# Shaping a minibinder to a Paenibacillus acyltransferase

Target acyltransferase: MSGKITLGSYIHVAAYSALYGGDQGIFIEDFANISSRVSIYSISDDYSGETMTNPMVPEKYKHVTSEPIRIEKHSLIGSGSIVMPGVTIREGSSFGAFSFIKNDSNEWSINAGIPSKELKKRSMQALVLEQKWLEERGGLE

Starting 75-residue minibinder: SSKELVATVELVDPDAEGATEKLEIYELDDDTYEVYVYRNGVKEDSYRITRDEAREFLSAALNHSGGDLDISVKL

The binder's first two strands lay against target R37, S79 and F98, and its fourth strand against G113 and I114. Its helix covered target Y47, I82 and F100, and the following loop reached Y16, R37, S39 and Y41. All structures and binding effects described here were computed, not measured.

Each candidate was made from the incumbent, the best design so far, and compared with it. Edits always name binder residues.

## The strands and the helix face

The first candidate carried V12→F, D13→F and I49→Y. V12 had grazed target R37, D13 had held it through a salt bridge and a backbone hydrogen bond, and I49 had rested on target I114. Predicted affinity decreased, and no reliable pose emerged. Removing the charge pair may have hurt, but no edit was isolated.

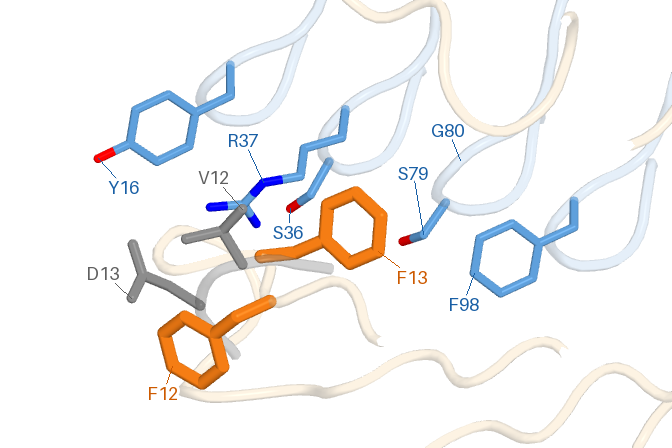
D13→F and V12→F, overlaid on the incumbent's pose near target R37 and S79, with old side chains gray, new ones orange and target residues blue. These views use one predicted model apiece and draw its polar contacts as dashes; some don't hold up in repeat predictions, and the text doesn't count them.

Next came L11→Y, P14→S and I49→V. L11 had leaned on target R37 and S79, P14 had brushed R37, and I49 had met I114. The result was lower predicted affinity and an uncertain placement, leaving no contacts to explain it.

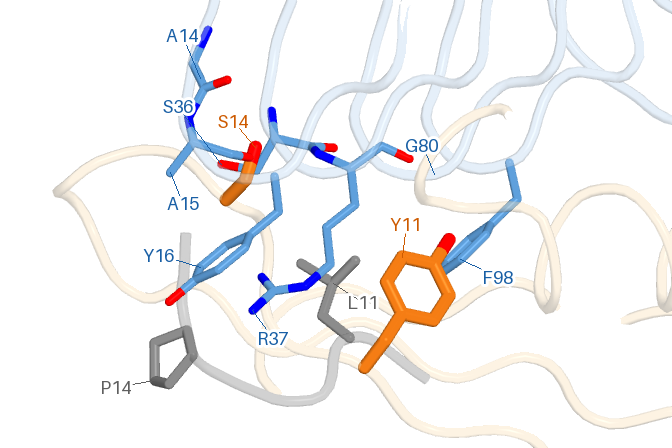
L11→Y and P14→S, overlaid on the incumbent's pose near target Y16, R37 and F98.

D15→E and K22→D altered marginal contacts, with target S36 and S79 and with F98 respectively, while A60→S changed a residue nestled against target Y47, I82 and F100. Predicted affinity fell, with no dependable pose. A hydroxyl may suit that hydrophobic patch poorly.

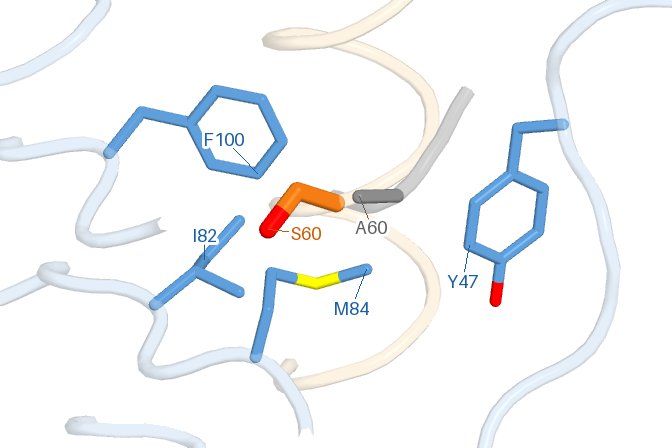
A60→S, overlaid on the incumbent's pose among target Y47, I82 and F100.

Another candidate combined L23→F, E53→K and E56→Q. L23 had touched target F98, E53 had touched P115, and E56 had lain on F100 while pairing with K102. Predicted affinity decreased, and the binder could not be placed with confidence. Losing two acids near a target lysine was one possible cause.

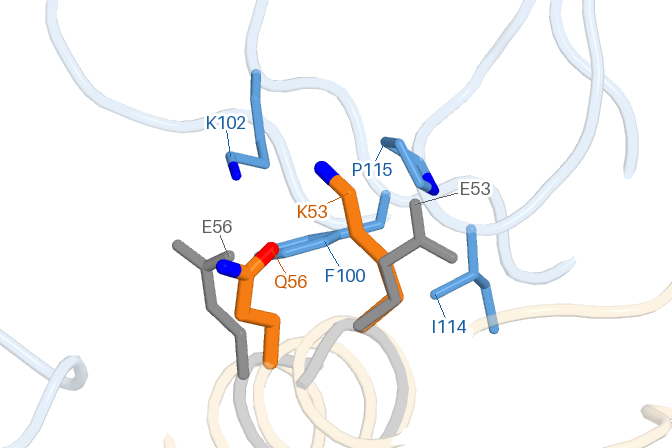
E56→Q and E53→K, overlaid on the incumbent's pose near target F100, K102 and P115.

## The loop and the edge near target P115

G66→S added a side chain at a loop position with no steady target contact. Predicted affinity was essentially unchanged, and the incumbent stayed. The serine only skimmed target Y16 and A18, and binder D13 lost its salt bridge to target R37, suggesting that this bridge was dispensable.

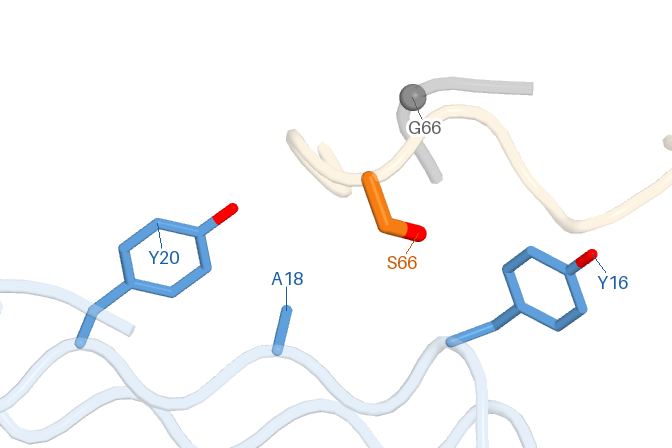
G66→S beside target Y16, A18 and Y20.

E53→Y replaced the helix glutamate lying on target P115. This candidate decreased predicted affinity and gave no trustworthy pose, so the reason remained unclear.

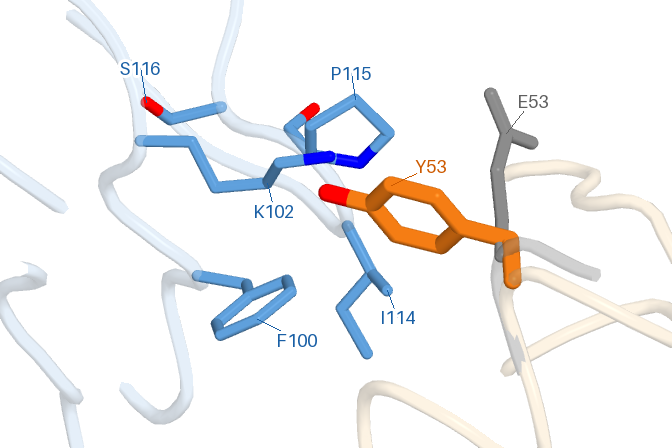
E53→Y, overlaid on the incumbent's pose near target F100, I114 and P115.

D45→F changed a fourth-strand aspartate that had scarcely reached target A112. Predicted affinity increased, making this candidate the incumbent. The ring settled on A112, plausibly a better partner than a carboxylate for that nonpolar surface. Distant contacts shifted too: binder A60 and A61 gained backbone hydrogen bonds to target Y41 and R37 respectively, while D13 released R37.

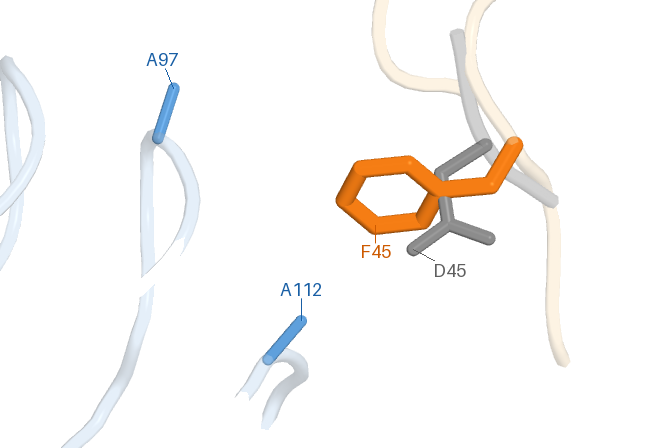
D45→F beside target A97 and A112.

E53→D shortened the acid resting on target P115. Predicted affinity held about level, and the edit was not kept. Aspartate still reached P115, so the extra methylene apparently added little.

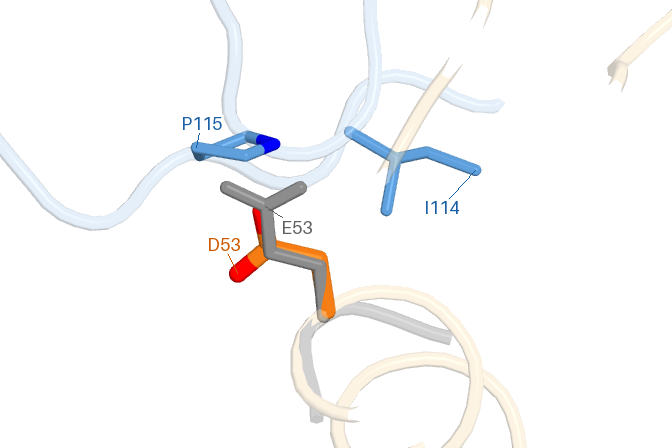
E53→D beside target I114 and P115.

## The surface around target R37 and F98

P14→D, E21→M and G66→K came together. P14 had lain against target Y16, E21 against S79 and F98, and G66 just within reach of R37. Predicted affinity declined. D14 made a backbone hydrogen bond to target S36, M21 kept only F98, and K66 grazed Y20. The backbone bonds from binder A60 and A61 disappeared, perhaps explaining the decline.

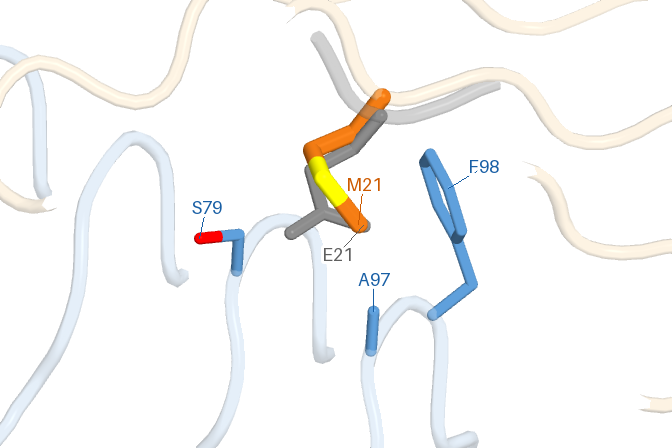
E21→M beside target S79, A97 and F98.

The next candidate carried L11→F, T32→E and A61→L. L11 had contacted target R37 and S79, T32 had no lasting partner, and A61 had bonded to R37 through the backbone. A large increase in predicted affinity made this the incumbent. F11 extended its reach to target G80 and F98, L61 kept the bond and added I82, and E32 stayed off the interface. Fuller hydrophobic packing probably helped, though the credit could not be divided.

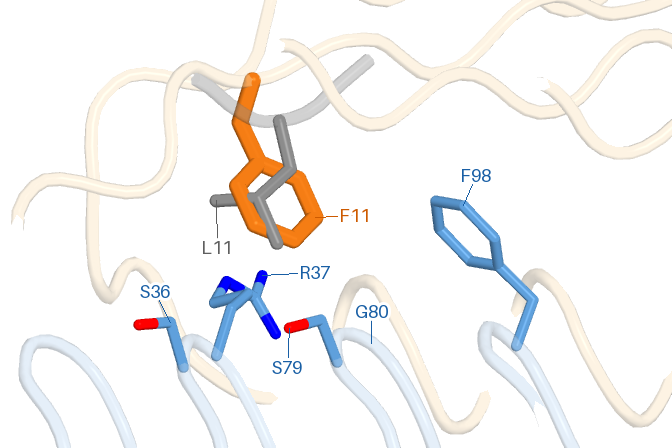
L11→F among target R37, S79, G80 and F98.

F11→M, E53→A and H64→G changed that phenylalanine, the glutamate on target P115, and a histidine that touched target A18 and Y20 and hydrogen-bonded to R37 and S39. Predicted affinity dropped steeply. M11 retained the ring's partners and A53 met target I114, but G64 offered only a backbone bond to Y41. Losing the histidine's network seemed the likeliest cause, although it was not tested alone.

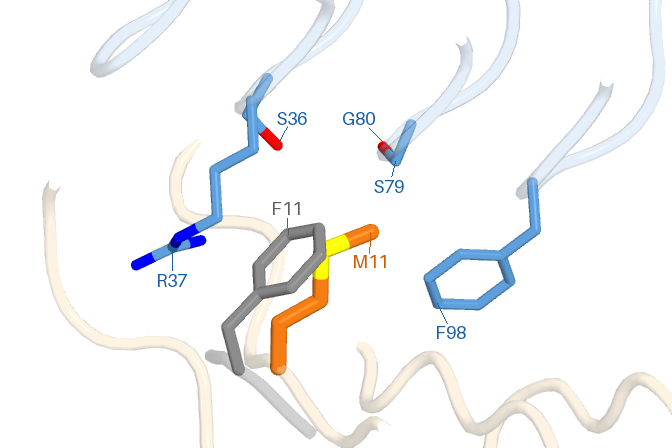
F11→M among target R37, S79, G80 and F98.

## The patch around target I114

Y47→Q replaced the binder tyrosine lying across target G113 and I114. Predicted affinity decreased. Glutamine kept G113 and hydrogen-bonded to the I114 backbone, while binder P14 and D15 lost contacts around target A15. In this setting, the new bond apparently did not offset the losses.

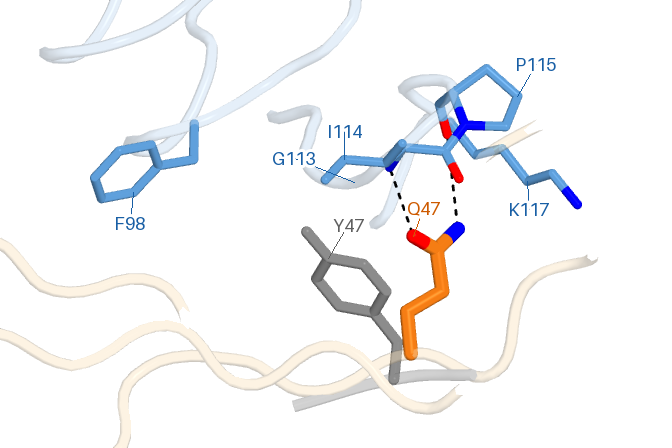
Y47→Q beside target G113, I114 and P115.

E21→G, E53→A and F57→M trimmed three side chains. E21 had touched target S79 and F98, E53 had touched P115, and F57 had sat among I82, F98, F100 and I114. The decrease in predicted affinity was large, and no credible pose remained. Removing the central ring may have mattered most, though glycine could also have destabilized the strand.

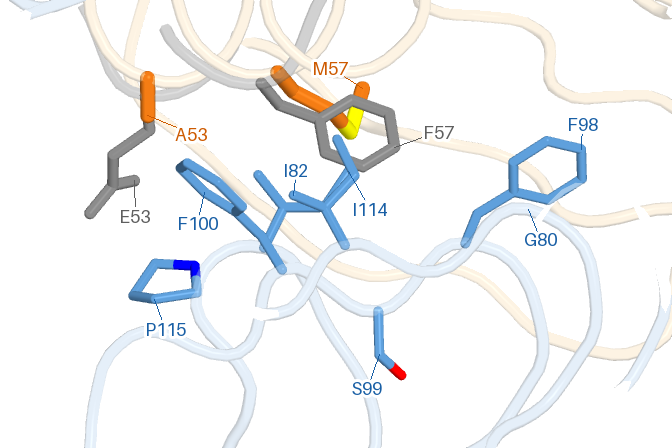
F57→M and E53→A, overlaid on the incumbent's pose near target I82, F98, F100 and I114.

E21→M, Y47→Q and E53→Y were then combined. E21 had met target S79 and F98, binder Y47 had met G113 and I114, and E53 had met P115. Predicted affinity increased sharply, and this candidate became the incumbent. M21 lay on target F98, Q47 bonded to the I114 backbone, and Y53 spread over F100, I114 and P115.

Each edit had appeared in a losing candidate, two of them alone, so their value evidently depended on context. Perhaps the slimmer Q47 made room for Y53 around target I114, although the earlier E53→Y candidate also lacked the edits kept since.

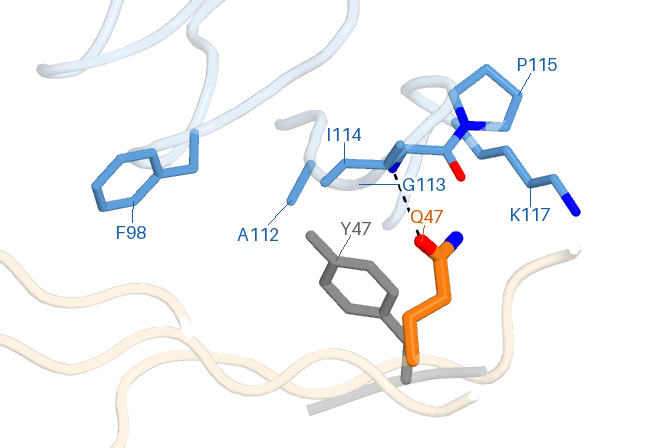
Y47→Q beside target G113, I114 and K117.

## The helix end and its loop

A60→L enlarged an alanine that touched target Y47 and I82 and made a backbone bond to Y41. Predicted affinity went down. Leucine added packing on target Y41, M84 and F100, but binder L61 and H64 each lost a hydrogen bond to target R37. The bulk may have nudged the helix out of position.

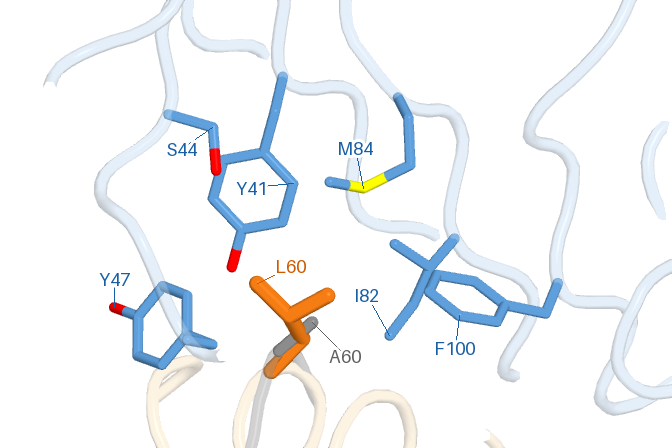
A60→L among target Y41, Y47, I82, M84 and F100.

V12→I, S59→A and G67→P came as a set. V12 had brushed target Y16, S59 had rested on target Y47, and G67 had skimmed Y16 and R37. Predicted affinity decreased. A59 kept its partner, while I12 and P67 had no steady contact. Binder D68 gained a salt bridge to target R37, but L61 lost its bond there and H64 left Y20. Proline may have distorted the loop.

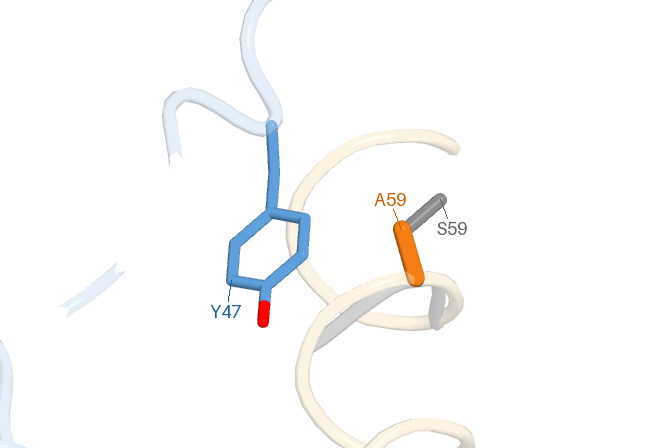
S59→A beside target Y47.

## The whole interface

The best design carried L11→F, E21→M, T32→E, D45→F, Y47→Q, E53→Y and A61→L. Its modelled interface was confident, and its predicted affinity was far above that of the start.

Final minibinder: SSKELVATVEFVDPDAEGATMKLEIYELDDDEYEVYVYRNGVKEFSQRITRDYAREFLSALLNHSGGDLDISVKL

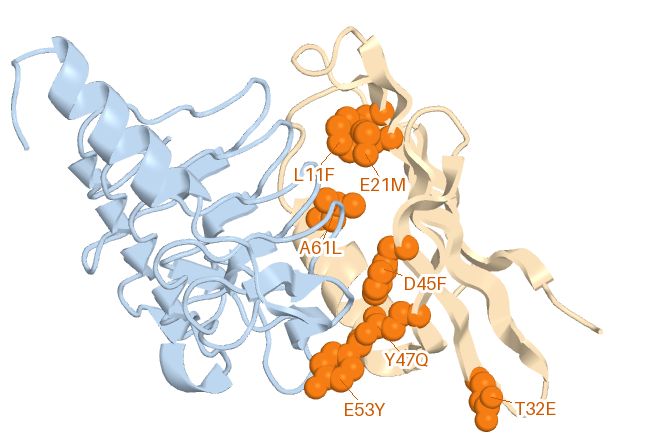
The final complex, with the target pale blue, the binder pale orange and side chains that differ from the start as orange spheres.

The predictions favored hydrophobic coverage of target I82, F98, F100 and A112 through P115. Binder rings at 11, 45, 53 and 57 supplied it, supported by M21 and L61, though only F45 showed its benefit alone. Y53 and Q47 were favored as a set with M21, and neither helped when tried singly.

Polar anchors completed the modelled interface: binder H64 bonded to target R37 and S39, E56 paired with target K102, and binder positions 60 and 61 made backbone bonds to target Y41 and R37. Position 60 did best as a small, nonpolar alanine. The predictions argued against adding bulk there, against stripping F57 or H64, and against gaining contacts at the expense of the hydrogen bonds from the helix end to target R37.